User: How does a small protein hold a surface that combines an exposed strand edge, with backbone groups to satisfy, and a helix bearing both aromatic and charged side chains? The target is RecU, a bacterial Holliday junction resolvase, and the binder has 64 residues.

Target sequence: MQGIPVCFDAKECNTDTFPLQNIHEHQVKFMEDFEKQGGIAFFLVSFTARDEFYYLRLAELLKFWNRAKEGGRKSFRREELDPSFFLSVERGVLVPYLTGLQRDLDMRD

Starting binder: QEDPKYFVFNLDDGFKILYNGSKKEAKEFVKALKDAFESNKSEYSPEEIKVEEKFFKEMEKALQ

Folding the sequences together gives this model.
Amino acid sequence: MQGIPVCFDAKECNTDTFPLQNIHEHQVKFMEDFEKQGGIAFFLVSFTARDEFYYLRLAELLKFWNRAKEGGRKSFRREELDPSFFLSVERGVLVPYLTGLQRDLDMRD
Amino acid sequence: QEDPKYFVFNLDDGFKILYNGSKKEAKEFVKALKDAFESNKSEYSPEEIKVEEKFFKEMEKALQ
């Protein structure tokens, strides 16, 4: 991924329901601007009860974020996520989120 | 050859910023991002402005 800036934040979730209050509005605002300038922004979510990691693209987060702003749920469930962005863990290295990042880049163009 | 550059910023939220490219390109990206922020500054609360300005200061320092 040469020449593409990436920003992310790691979040933990002890249940299958991620409360949106764990994400601050200023994070979302910065990440939106970051992507407008050609960067890639995401959250790395650890579902700790399942030993799973999820690459949560900003676009996917915004779906839930805007749903909450429109009066819907102020959370999302693990089962609502795009299953292709769950990460395979290999030897505790950098590889898990790079796989998600490559998949994210492929979807963007 | 290309220099991977990894910037780690610890705002209250623990953001990490990674960049794998030239220092010149990284500086141009940060400048573009800062210019966009400055152009839309009226959309930010005073508290948000403080957070953003700290962010840019740290990014610029890391690119020295």

Advisor: The starting design lays its second strand along the target's Val6 to Phe8, while its helices cover target Phe30 and Phe34. All structures and outcomes here are computed predictions, never laboratory measurements.

User: The first round is E2K, at a binder loop residue with no stable target contact. Would it make the binder better?

Advisor: Probably not; predicted binding looks unchanged. Lys2 also makes no lasting contact, so the charge here seems unimportant. The starting design remains the parent sequence.

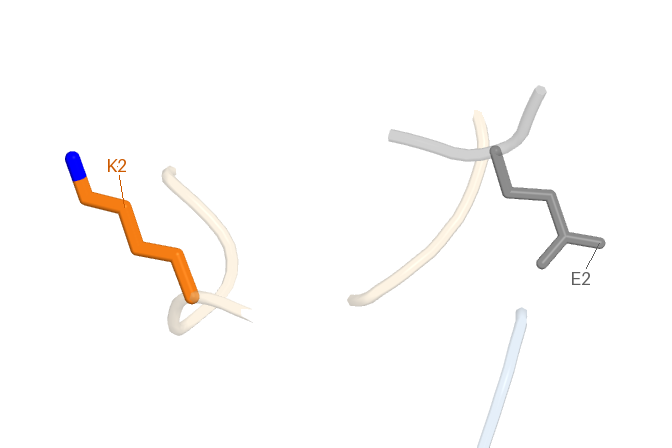
E2K, with no target residue near enough to draw; close-ups show old side chains in gray, new ones in orange and target residues in blue. Only one of the repeated predictions is pictured each time, with dashes for its possible hydrogen bonds; the text follows the consensus of the predictions, so the two can differ.

User: Next come Y19H, E48G and M59R. Binder Tyr19 lies against target Gly3, Ile4 and Pro5, Glu48 forms a salt bridge with target Lys29, and Met59 touches target Phe30. Would this variant lose grip?

Advisor: Yes, its predicted grip loosens, so the parent stays. No reliable binding position emerges, and the three substitutions cannot be judged separately.

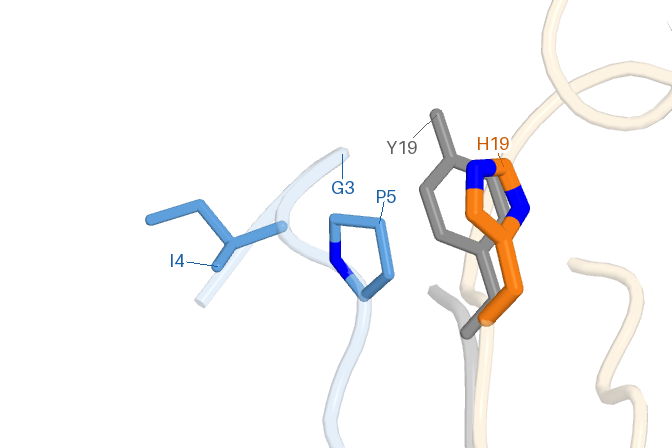
Y19H with target Gly3, Ile4 and Pro5.

User: Binder Val51, in the second helix, rests on target His26. Is V51I positive, negative or null for affinity?

Advisor: Most likely positive, by prediction, and it joins the parent sequence. Ile51 still meets His26, perhaps covering the ring better with its extra carbon. Binder Phe15 gains a backbone hydrogen bond to target Asp9, while binder Asp13 loses its bond to His26.

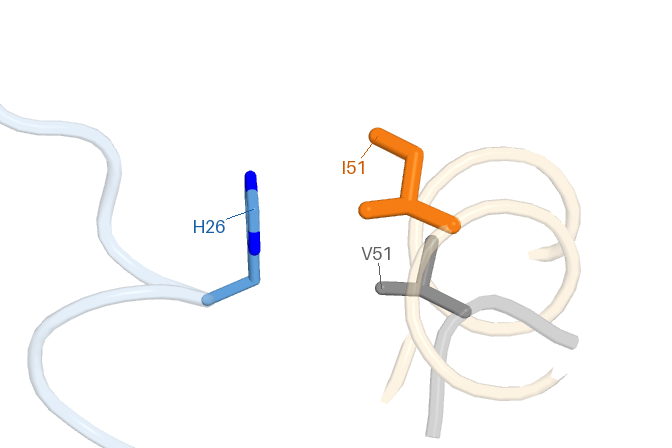
V51I with target His26.

User: Neighbouring Glu52 leans on target Phe30. Would E52A improve the binder?

Advisor: Probably not; computed binding is about the same, and Glu52 stays. Alanine gives up the contact, but binder Leu11 now reaches Phe30, which may compensate.

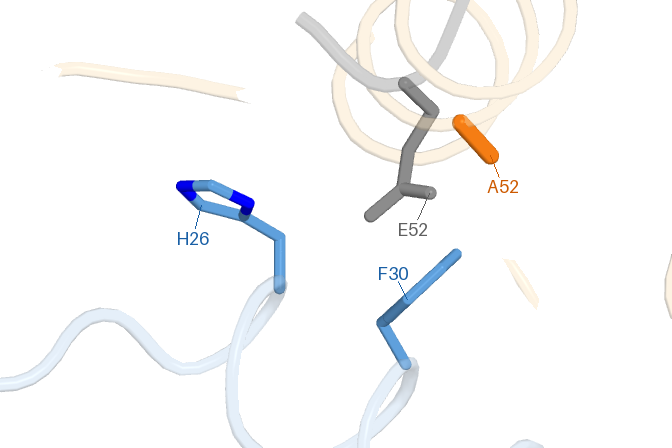
E52A with target His26 and Phe30.

User: Now take L18Y, Y19K and N20A in the binder's second strand. Leu18 pairs with the backbone of target Val6 and touches Phe8 and Tyr97. Tyr19 covers target Gly3 and Pro5, and Asn20 grazes target Gln2 to Ile4. Would the grip loosen?

Advisor: Yes, it is expected to, and none is kept. Tyr18 only brushes Phe8 and Tyr97, the Val6 pairing disappears, and Lys19 and Ala20 hold nothing steadily. Together they appear to peel the strand away.

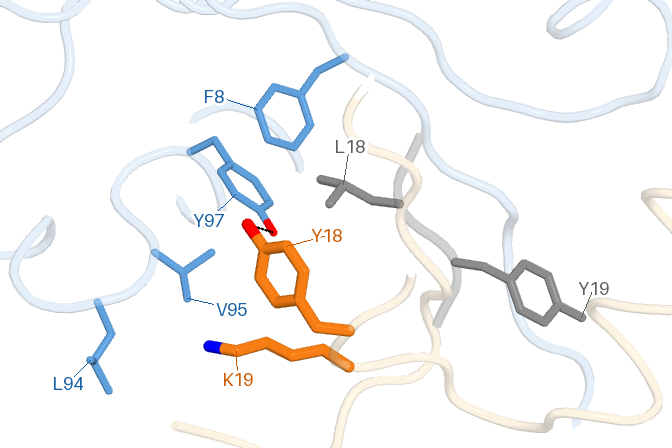
L18Y and Y19K with target Phe8, Leu94, Val95 and Tyr97, the old binder overlaid on the new pose.

User: How does L18P rate, replacing that same Val6-paired leucine?

Advisor: Strongly negative for predicted affinity, so Leu18 stays. The variant has no dependable pose. Proline lacks a backbone NH and distorts strands, which probably breaks the pairing.

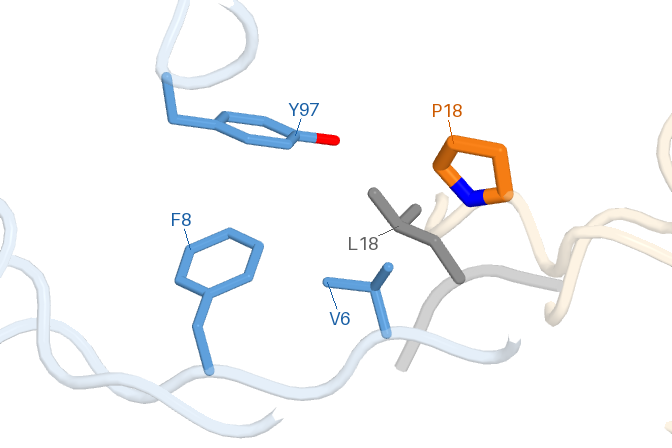
L18P with target Val6, Phe8 and Tyr97, the variant overlaid on the earlier pose.

User: Binder Leu33, in the first helix, nestles among target Phe30, Asp33, Phe34 and Gln37. Would L33Y make a better binder?

Advisor: Probably not; predicted binding looks worse, and leucine remains. Tyrosine keeps those neighbours and hydrogen-bonds to Phe30's backbone, but binder Glu48 loses its salt bridge and Phe15 its bond to target Asp9. The larger ring may push the interface out of alignment.

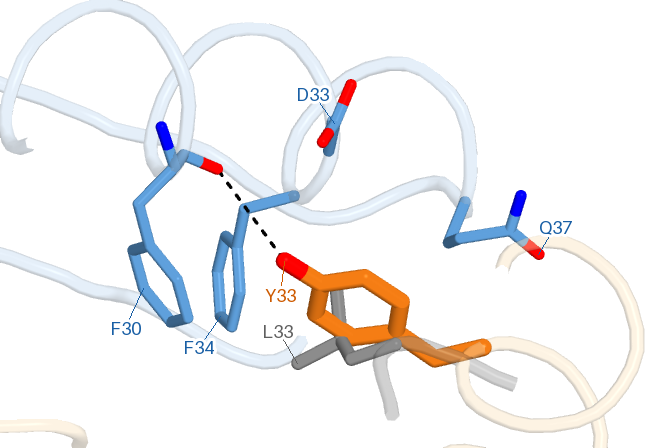
L33Y with target Phe30, Asp33, Phe34 and Gln37.

User: Binder Phe15 spreads across target Cys7, Phe8, Asp9, Phe30 and Met31. Would F15T cost it grip?

Advisor: No, the modelled grip tightens, and F15T enters the parent sequence. Thr15 hydrogen-bonds to target Gln27, binder Asp13 regains its bond to target His26, and binder Leu11 reaches target Phe30. A small polar residue that favors strands may let this corner settle closer, despite touching less.

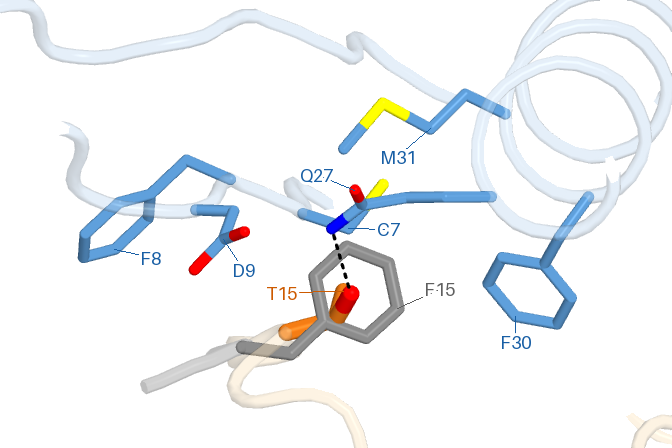
F15T with target Cys7, Phe8, Asp9, Gln27, Phe30 and Met31.

User: Binder Glu48 bridges to target Lys29 but also sits near target Glu25. How would you rate E48Q?

Advisor: Null, most likely, for computed affinity; Glu48 stays. Glutamine lies against target His26 and Lys29. Removing the charge loses both an attraction and a repulsion, which may cancel.

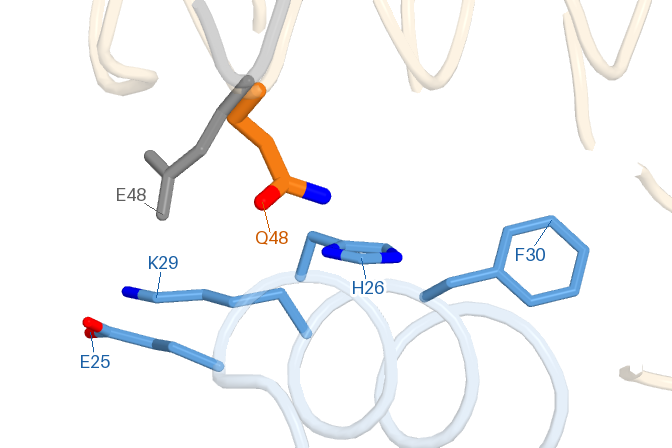
E48Q with target Glu25, His26, Lys29 and Phe30.

User: Consider L11T, F29W and A32S. Binder Leu11 touches target Phe30, Phe29 fits against target Pro5, Phe34 and Gln37, and Ala32 skims that glutamine. Would these help?

Advisor: Probably not; predicted binding looks far worse, and all are dropped. The binder's placement becomes uncertain. Tryptophan could crowd its site, or threonine could weaken the hydrophobic cover, but neither is tested alone.

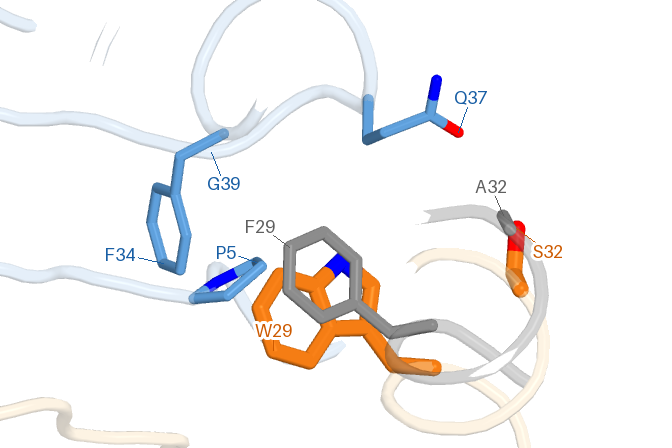
F29W and A32S with target Pro5, Phe34, Gln37 and Gly39.

User: With only A32H, at that light contact with target Gln37, would the binder lose grip?

Advisor: Yes, its computed grip weakens, so alanine stays. Histidine just skims Gln37 too, and the contacts don't explain the decline.

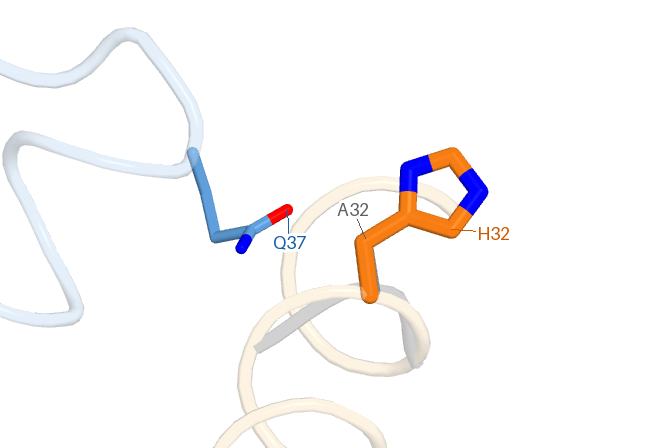
A32H with target Gln37.

User: Back at binder Leu33, beside target Phe30, Asp33, Phe34 and Gln37, how does L33R rate?

Advisor: Strongly negative, according to the prediction, and it is discarded. Arginine bonds to Phe30's backbone but loses contact with target Asp33, and binder Glu48's salt bridge breaks again. Like tyrosine, it probably fits poorly, with the added cost of burying a charge.

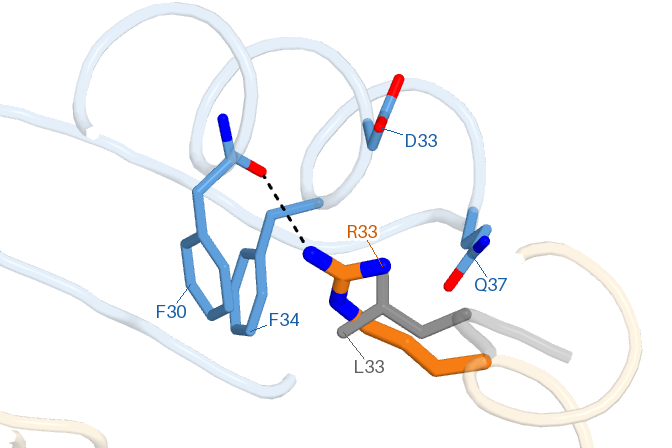
L33R with target Phe30, Asp33, Phe34 and Gln37.

User: Binder Tyr19 covers target Gly3, Ile4 and Pro5. Would Y19M be an improvement?

Advisor: Probably, yes; predicted binding improves, and Y19M joins the parent sequence. Methionine merely brushes Pro5, while binder Glu48 gains contact with target His26. These contacts offer no clear explanation.

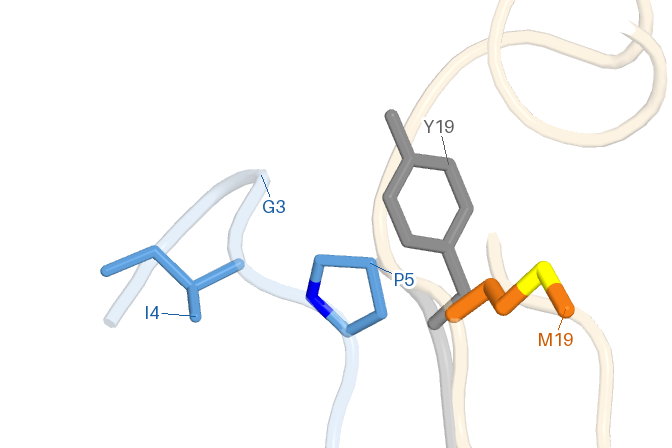
Y19M with target Gly3, Ile4 and Pro5.

User: Next are K16L, Y44D and M59L. Binder Lys16 pairs with and rests on target Phe8, Tyr44 lies on target Lys29 and hydrogen-bonds to target Asp33, and Met59 meets target Phe30. Would the grip slip?

Advisor: Yes, greatly, in the prediction, so the parent stands. Leu16 preserves the Phe8 contacts, but Asp44 and Leu59 disengage, and binder Glu43 loses its backbone bond to Lys29. Those losses are plausible causes, though none is isolated.

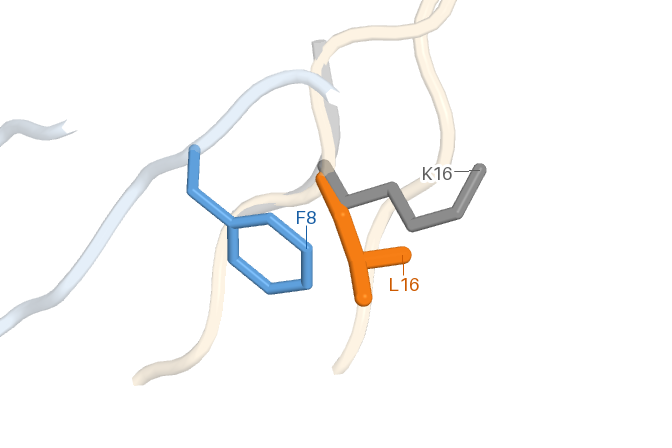
K16L with target Phe8.

User: Binder Leu18 still pairs with target Val6. Is L18V positive, negative or null?

Advisor: Very negative for expected affinity; leucine is retained. Val18 pairs with target Phe8 instead, and binder Asn20 loses its backbone bond to target Gly3. The strand seems to slide out of register, even though valine generally suits strands.

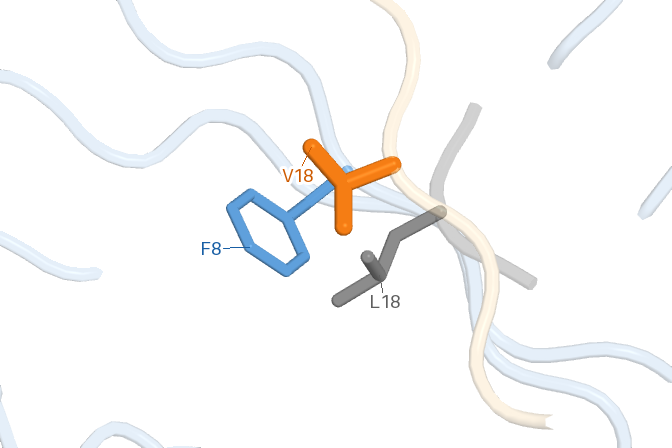
L18V with target Phe8, the old binder overlaid on the new pose.

User: Binder Ile17 contacts target Cys7, Phe30 and Phe34. Would I17V make the binder better?

Advisor: Probably not; modelled binding looks unchanged, and Ile17 stays. Valine keeps both aromatic contacts, while binder Thr15 picks up Cys7 and Phe30, perhaps filling the gap.

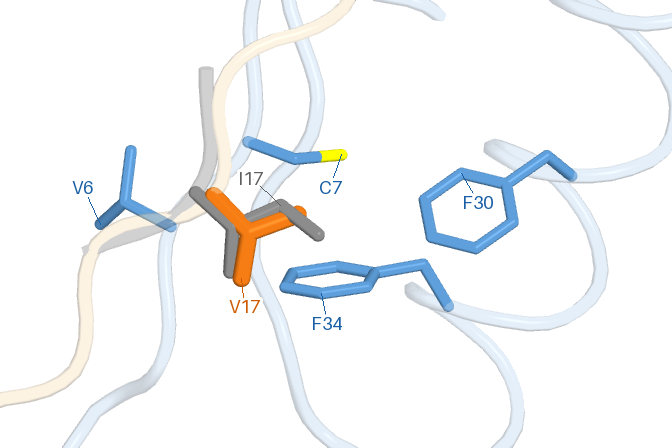
I17V with target Val6, Cys7, Phe30 and Phe34.

User: Now K16V, G21L and A36L. Binder Lys16 pairs with target Phe8, Gly21 has no lasting contact, and Ala36 grazes target Asp33 and Gln37. Would this variant lose grip?

Advisor: No, its predicted grip tightens, and all three enter the parent sequence. Val16 keeps the pairing, Leu21 reaches target Gly3, Leu36 rests on target Asp33 and Lys36, and binder Met19 settles onto target Pro5. Broader nonpolar contact at the rim may help, but the credit belongs to the set.

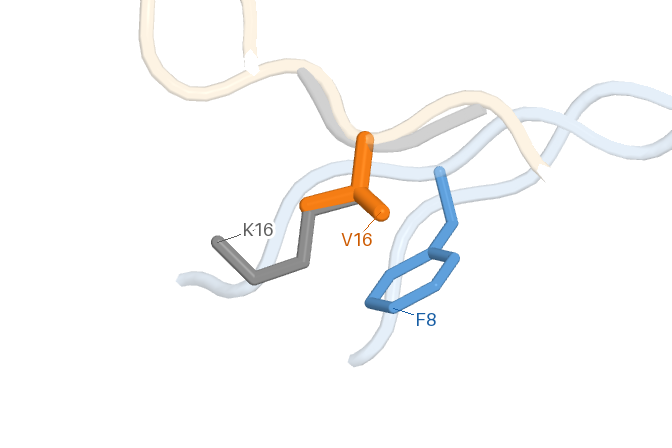
K16V with target Phe8.

User: Rate L11M, L33F and I51H. Binder Leu11 touches target Phe30, Leu33 sits by target Phe30 and Phe34, and Ile51 covers target His26.

Advisor: Most likely a large negative for predicted affinity, and none is carried forward. Phe33 keeps leucine's neighbours, but Met11 and His51 lose their contacts, and binder Met59 leaves Phe30. Bulk at binder position 33 may again contribute, though the effects are inseparable.

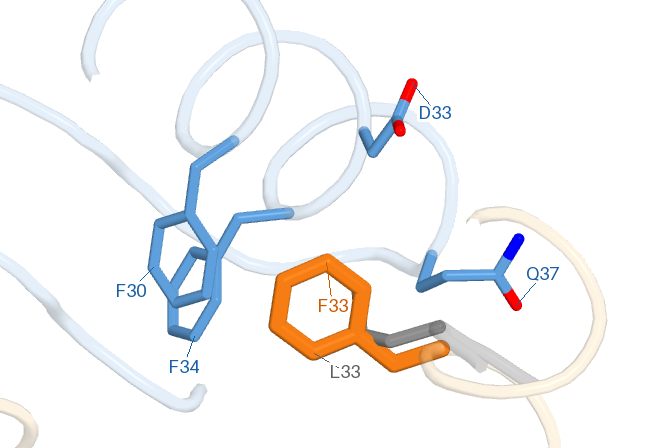
L33F with target Phe30, Asp33, Phe34 and Gln37.

User: Which design is best overall?

Advisor: The one carrying F15T, K16V, Y19M, G21L, A36L and V51I. It is predicted to bind far better than the start, with a confidently modelled interface.

Final binder: QEDPKYFVFNLDDGTVILMNLSKKEAKEFVKALKDLFESNKSEYSPEEIKIEEKFFKEMEKALQ

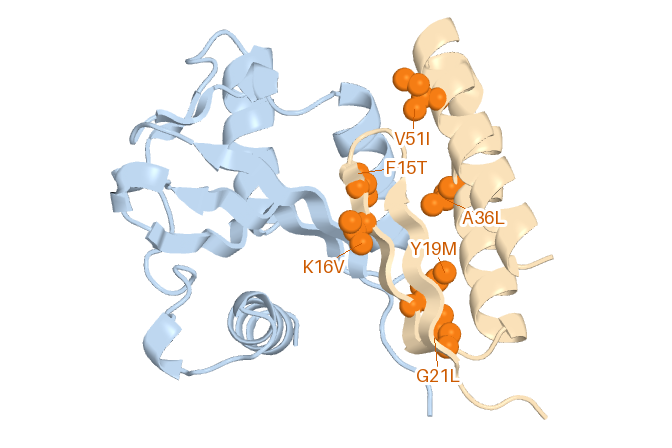
The final complex, with the target pale blue, the binder pale orange and side chains that differ from the start as orange spheres.

User: What does this target want from a binder?

Advisor: The predictions favor a strand held in register, with binder positions 16, 18 and 20 pairing with target Phe8, Val6 and Gly3. Leucine is preferred at 18, and methionine over tyrosine at 19.

They also favor hydrophobic cover for target Phe30 and Phe34, supplied by binder Leu11, Ile17 or Val17, Phe29, Leu33, Phe55 and Met59. Around it, the best design places Thr15 by target Gln27, Ile51 on target His26, and Tyr44 by target Lys29 and Asp33. Valine at 16 and leucines at 21 and 36 are favored as a group, while charge at 2, 48 and 52 seems to matter little.

The predictions argue against proline or valine at binder position 18, tyrosine or arginine at 33, histidine at 32, and combinations that strip contacts from the target's helix.